Researcher: Which surface of the target, a MarR family transcriptional regulator from Fusobacterium, does this minibinder cover?

Target: MKREKNEDIGFFVKKISNHIEREMYNQYKNYSLKDITLMNIMIINFLATVDKDKEVFQKDIEEEFYINKATASKMLSLMEEKSLIERVPLENDGRLKKIVVLEKGESLKIVGKEIINNLENKLKKDITQEELDIFKKVCRLLIKNMEK

Starting binder: GPRALSREFVESIVANAQEEALVEAGSLSDDGDDEALLQEALLEKLIFLFDNAVEDEDFDEEERAASLEALLEVVREEDPKAAERLAERYRRR

Predicted structure:
């Protein structure tokens, strides 16, 4: 059975995604981090990009990473065990807990920023800003079409 | 013996594969209780990270085999069934 070259939207997206994962992991491994995964760094990077005035809750992790509640809770628990974050009850609603980045997690914000910046620079090579703007507009439409 | 991925690096592959598989399975299931989905995601991520690592090192067949055994040893310590599935996938290739 011969493999045919596929130019479907889904094939391009999957191939690009695989390249991105490989590149991010290759950069991550250069930091020689102990007990810290690339996923920990990506979650810390997300937390670092939220406005300082906004509180971040588990639901925000669920939405950002498109994962269910049980998975998000598990990931956050693993990160608490590593002393990267803690979940602190709100004073006005003890059932709702905000996510606070601890000192160890704070040290990882620069790692996440460097990995993302290096990746973005590599992706953008020889692409004009106009082309990038159009591409991002198309990506947003594709995501909207797949939403329920 | 032949050059192989270090134990420390293999441990990093396994840790990353486990958490990435958890996230992937959680993105594909509404309830988060699909153990079969999690185990398949884990297998796929282990293979992805390992194959890329040995390819990036430009390992020959003996070096890859030694590295695969190192990976299987680490996985077996935590999840013998996952190690057996992983070994089976590489035997079929």

Modeller: The binder's first helix crosses a partly hydrophobic patch around target Met39, Met75 and Leu78, bordered by loops carrying Thr37 and Asn68. Its second helix meets target Glu21, Arg22 and Tyr25. All structures and effects on binding here are computed, not measured. Each round edits the parent sequence, the best binder so far.

Researcher: Round one puts arginine in place of Glu19 and aspartate in place of Glu55. Glu19 hydrogen-bonds to target Thr37 and Asn40, touches Met75 and Leu78, and forms a salt bridge with Lys82; Glu55 pairs with target Arg22. What happens?

Modeller: A large predicted loss, with no reliable placement of the binder. Reversing the charge beside target Lys82 is a plausible cause, though the shorter acid may contribute.

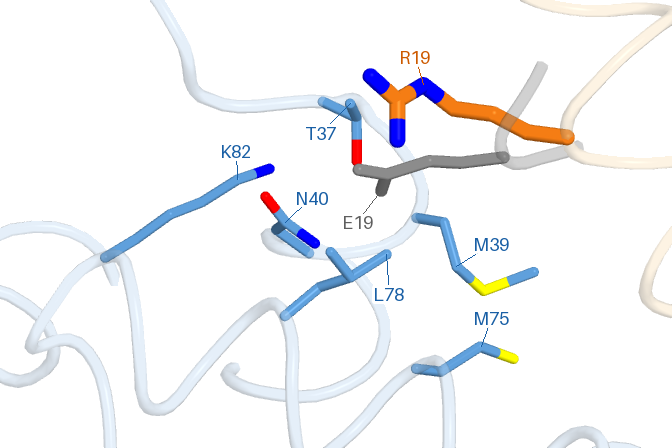
Arginine (orange) in place of Glu19 (gray), with target residues including Thr37, Asn40 and Lys82 in blue. Here and below, any dashes link polar atoms that lie close in one sampled model; the text goes by what most predictions agree on, which may be fewer bonds.

Researcher: What about alanine in place of Glu20, which grazes target Leu38, and phenylalanine in place of Asn52, which rests against target Arg22?

Modeller: That brings a predicted gain, and both edits stay. Ala20 has no lasting contact, while Phe52 spreads across target Arg22, Tyr25 and Asn26. The broader packing may outweigh the polar links that binder Asp56 loses.

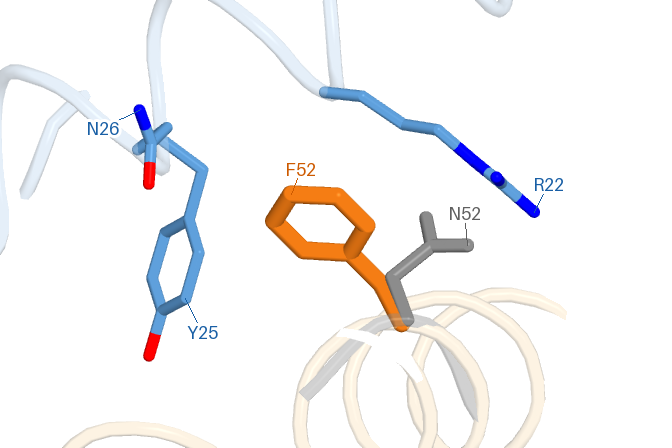
Phenylalanine in place of Asn52, beside target Arg22, Tyr25 and Asn26.

Researcher: And leucine in place of both Glu8, which skims target Lys34, and Val23, which sits against target Met39 and Met75?

Modeller: The pair gives a predicted loss. Leu8 finds no steady partner, and Leu23 keeps both methionines while adding target Ile67. These contacts don't explain the drop.

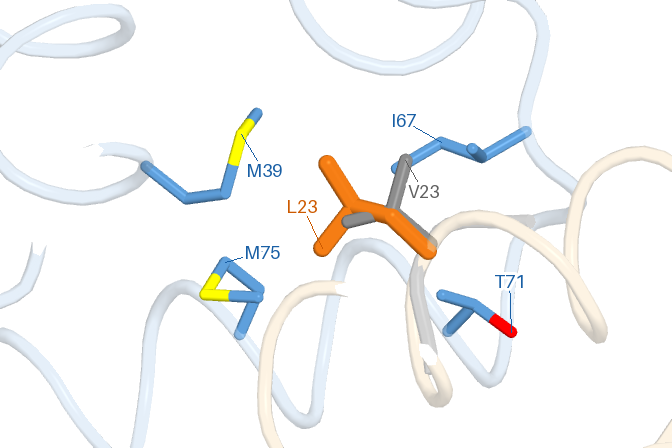
Leucine in place of Val23, near target Met39, Ile67 and Met75.

Researcher: Next come arginine in place of Phe48, which touches target Glu21 and Arg22, and tryptophan in place of Phe52, lying across target Arg22, Tyr25 and Asn26.

Modeller: A predicted gain makes this the parent sequence. Arg48 forms a salt bridge with target Glu21, despite the nearby positive Lys14. Trp52 covers target Glu21 and Arg22, and binder Asp56 regains its bridge to Arg22. Charge pairing, the larger ring or both could be responsible.

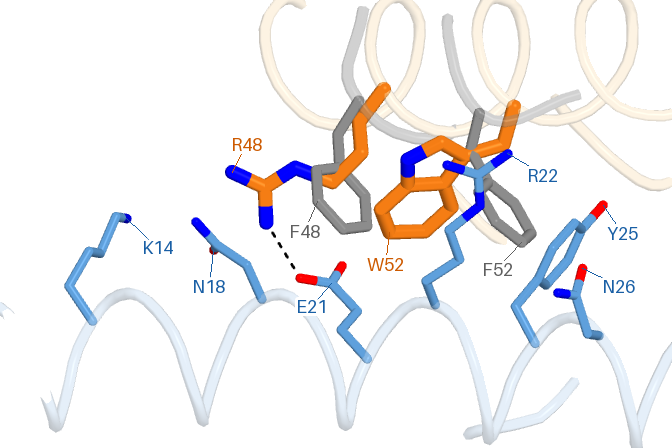
Tryptophan in place of Phe52 and arginine in place of Phe48, with target Lys14, Glu21 and Arg22.

Researcher: How about phenylalanine in place of Val23, on the two target methionines, with leucine in place of Asp56, which pairs with target Arg22 and Lys29?

Modeller: Predicted binding is about level, so the parent sequence stands. Phe23 additionally reaches target Ile43, Phe65 and Ile67, while Leu56 leans on target Lys29 without either salt bridge. New packing may offset lost charge pairs.

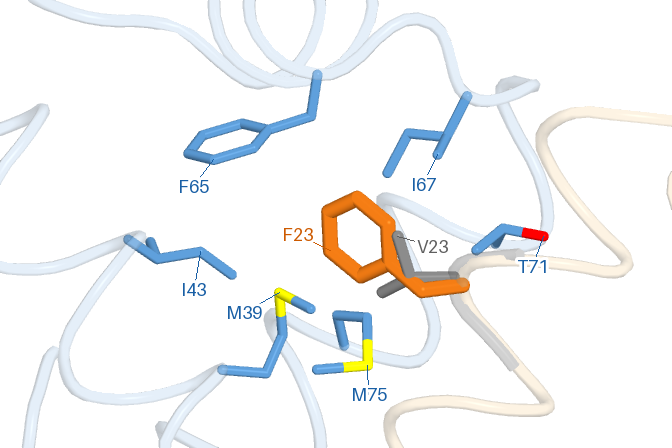
Phenylalanine in place of Val23, among target Met39, Ile43, Phe65, Ile67 and Met75.

Researcher: Suppose leucine in place of Asp56 comes instead with aspartate in place of Arg48, the partner of target Glu21?

Modeller: The prediction hardly moves, and neither edit is kept. Both new residues only brush the target, while binder Trp52 shifts from target Glu21 toward Asn26 and Lys29. The lost salt bridges seem dispensable, perhaps because the ring compensates.

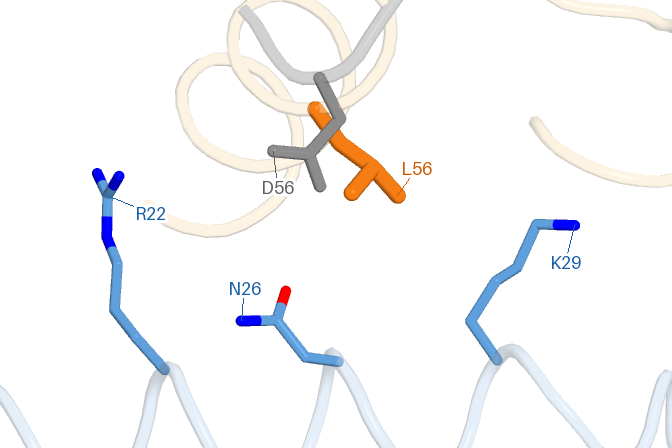
Leucine in place of Asp56, near target Arg22, Asn26 and Lys29.

Researcher: Round seven has serine in place of Glu19, with its network around target Thr37, and tyrosine in place of Trp52, which covers target Glu21 and Arg22.

Modeller: It ends in a predicted loss. Tyr52 keeps both partners and adds a hydrogen bond to Glu21, but Ser19 holds only target Thr37. Serine is probably too short to sustain the network, although the smaller ring could matter too.

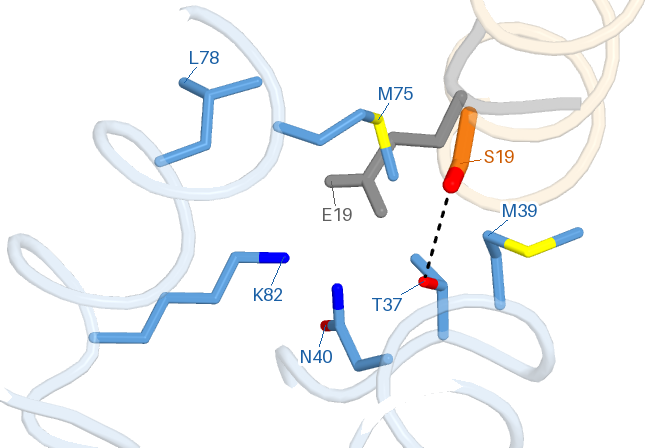
Serine in place of Glu19, with target Thr37, Asn40 and Lys82.

Researcher: What of valine in place of that same Glu19, plus threonine in place of Gly26, whose backbone hydrogen-bonds to target Asn68?

Modeller: The predicted loss is large. Val19 touches only target Met39. Thr26 engages target Thr71 but loses the backbone-to-backbone bond with Asn68, and binder Leu22 and Val23 shed contacts. Together the edits likely unseat the first helix.

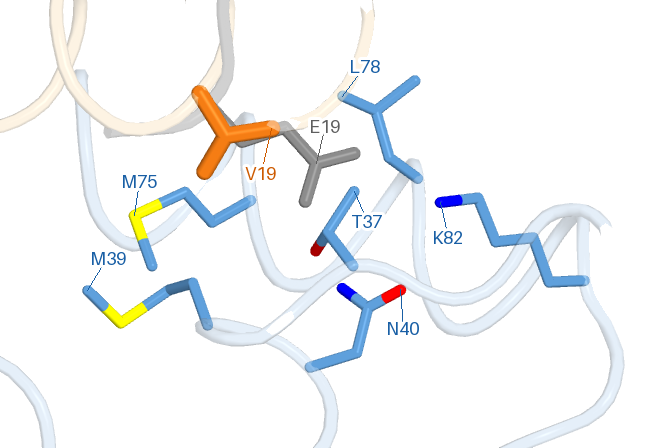
Valine in place of Glu19, near target Thr37, Met39 and Lys82.

Researcher: And alanine in place of Ser27, which lies against target Tyr66, with aspartate in place of Trp52, over target Glu21 and Arg22?

Modeller: A loss is predicted. Ala27 scarcely reaches the target. Asp52 pairs with target Arg22, but binder Glu55 and Asp56 stop doing so. The new acid may merely compete with its neighbours while sacrificing the ring's packing.

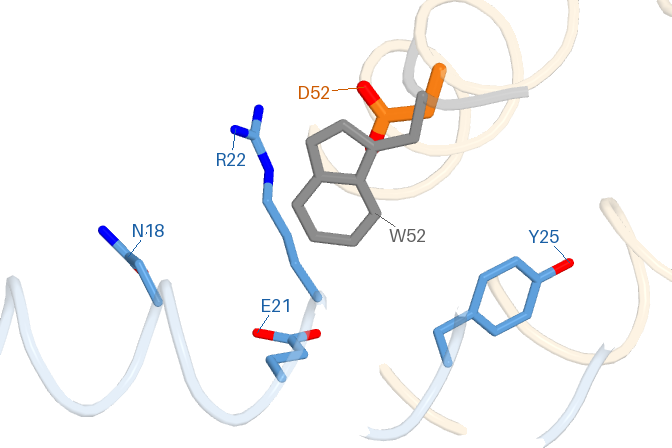
Aspartate in place of Trp52, beside target Glu21, Arg22 and Tyr25.

Researcher: Round ten puts asparagine in place of Leu22, which contacts target Thr71, Lys74 and Met75, and serine in place of Gly32, just within reach of target Asn68 and Ala70.

Modeller: This produces a large predicted loss. Asn22 only grazes target Thr71 and Lys74, and Ser32 makes no stable contact. Losing leucine's hydrophobic packing is the likelier cause, though it isn't isolated.

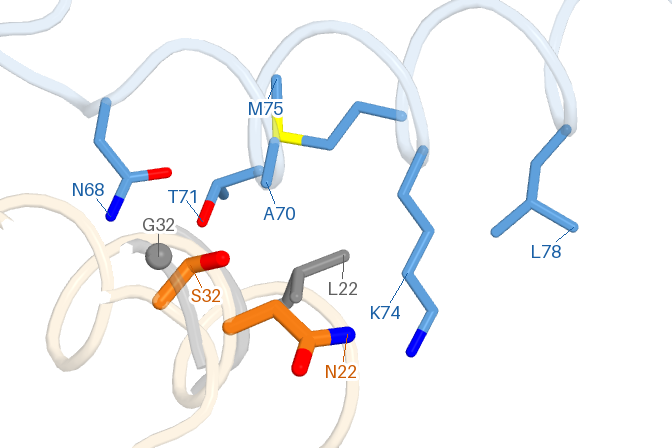
Asparagine in place of Leu22 and serine in place of Gly32, with target Asn68, Thr71, Lys74 and Met75.

Researcher: What follows from leucine in place of Phe9, against target Lys29, and aspartate in place of Gly26, the backbone partner of target Asn68?

Modeller: A predicted loss. Leu9 preserves its contact. Asp26 bonds to target Asn68 through its side chain and presses on Ile67 and Thr71, while binder Leu22 and Val23 both leave target Met75. A side chain here may prop the helix away.

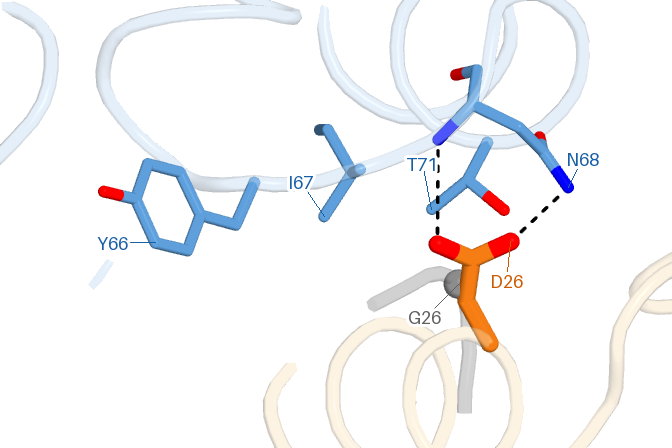
Aspartate in place of Gly26, near target Ile67, Asn68 and Thr71.

Researcher: Then lysine in place of Glu19, paired with target Lys82, and asparagine in place of Asp56, paired with target Arg22 and Lys29?

Modeller: Predicted binding suffers a large loss, and no dependable complex emerges. Earlier rounds tolerate replacing binder Asp56, so suspicion falls on the charge reversal at position 19.

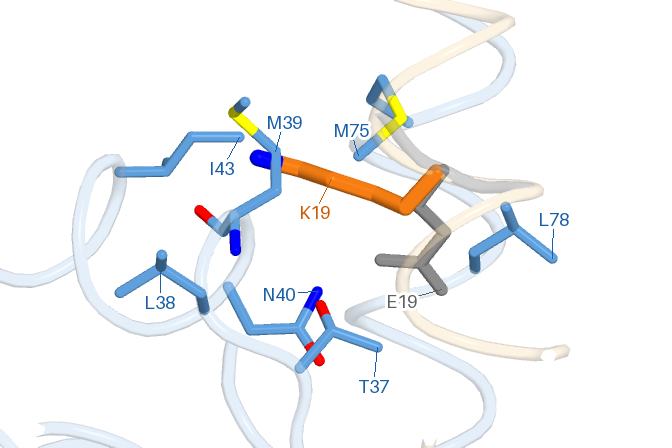
Lysine in place of Glu19, overlaid on the parent sequence's pose beside target Thr37, Asn40 and Met75.

Researcher: How does threonine in place of Val23, on target Met39 and Met75, fare with glutamate in place of Lys45, which bridges to target Glu21?

Modeller: It registers a predicted loss. Thr23 keeps both methionines and adds target Ile67, while Glu45 disengages. Repulsion from target Glu21, or a hydroxyl in greasy surroundings, could account for it.

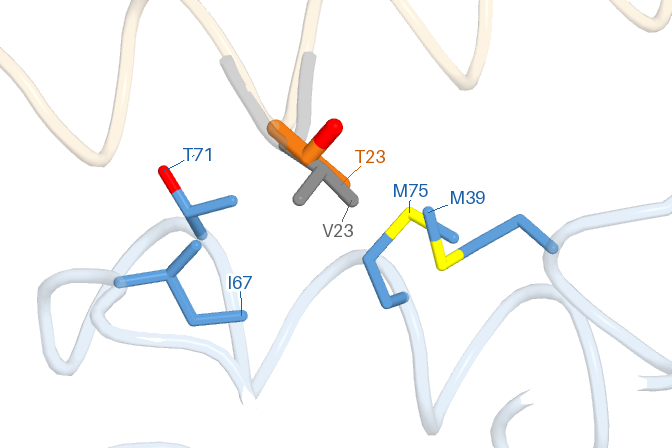
Threonine in place of Val23, among target Met39, Ile67 and Met75.

Researcher: What about asparagine in place of Ser12 and leucine in place of Ala15? The old residues lightly touch target Tyr28 and Thr37, respectively.

Modeller: Both enter the parent sequence with a predicted gain. Asn12 hydrogen-bonds to target Tyr28 and the Leu33 backbone, and Leu15 settles against target Asp35 and Thr37. The longer side chains appear to close gaps along this target loop.

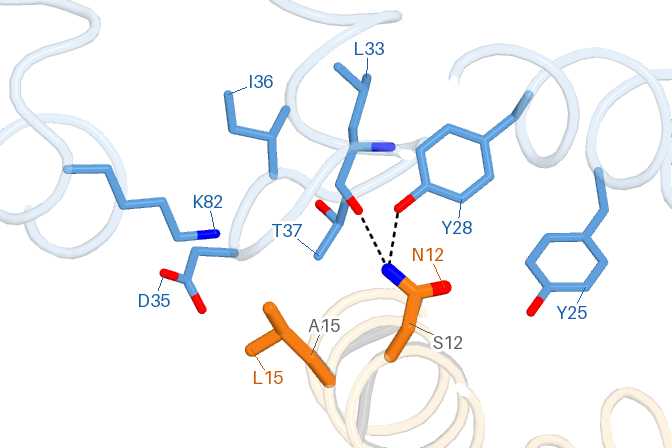
Asparagine in place of Ser12 and leucine in place of Ala15, with target Tyr28, Leu33, Asp35 and Thr37.

Researcher: And alanine in place of Gly26, bonded to target Asn68, with aspartate in place of Trp52, now touching target Glu21, Arg22 and Tyr25?

Modeller: The result is a large predicted loss. Ala26 meets target Ile67 and Thr71, but neither it nor binder Ser29 bonds to Asn68. Asp52 takes target Arg22 from binder Asp56. Even a methyl group may crowd the loop, compounding the ring's removal.

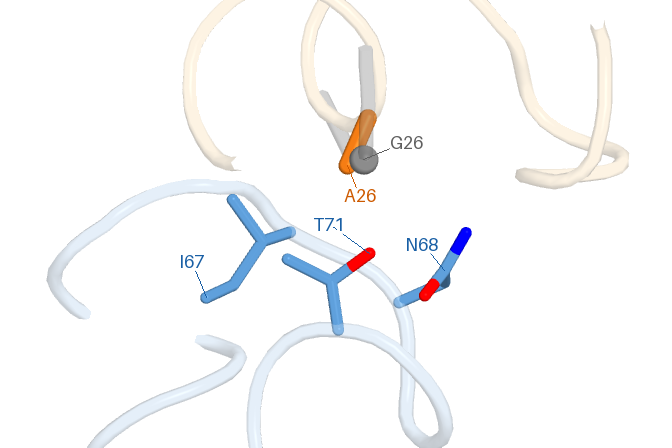
Alanine in place of Gly26, beside target Ile67, Asn68 and Thr71.

Researcher: Which design is best overall?

Modeller: The one from round fourteen, a large predicted gain over the start. It carries Asn12, Leu15, Ala20, Arg48 and Trp52.

Final binder: GPRALSREFVENIVLNAQEAALVEAGSLSDDGDDEALLQEALLEKLIRLFDWAVEDEDFDEEERAASLEALLEVVREEDPKAAERLAERYRRR

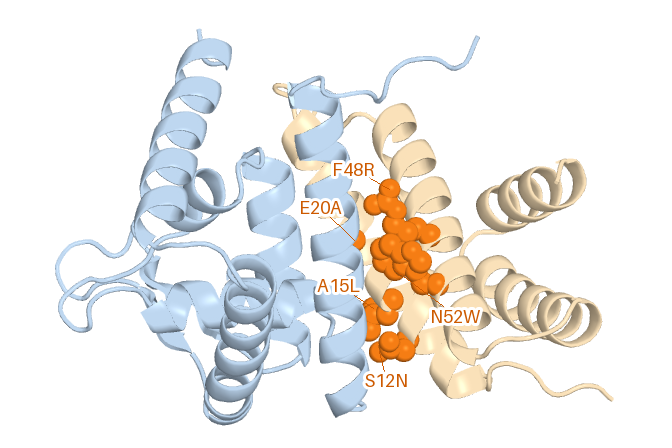
The final complex, with the target pale blue, the binder pale orange and side chains differing from the start as orange spheres.

Researcher: So what does this target want from a binder?

Modeller: The edits come in pairs, so individual preferences are inferences. On the binder's first helix, the predictions favor glutamate at 19 for target Thr37, Asn40 and Lys82, hydrophobic residues at 22 and 23 against target Met75, and glycine at 26 so the backbone can approach target Asn68. Binder Asn12 and Leu15 extend this surface beside the unedited Asn16, which bonds to target Tyr28.

On the second helix, they favor a broad aromatic ring at 52 over target Arg22, and possibly a positive charge at 45, while 48 and 56 are more forgiving. They argue against a positive or short residue at 19, a small polar one at 22, a side chain at 26 and an acid at 52. Extra contacts at 23 bring no predicted gain in these pairings.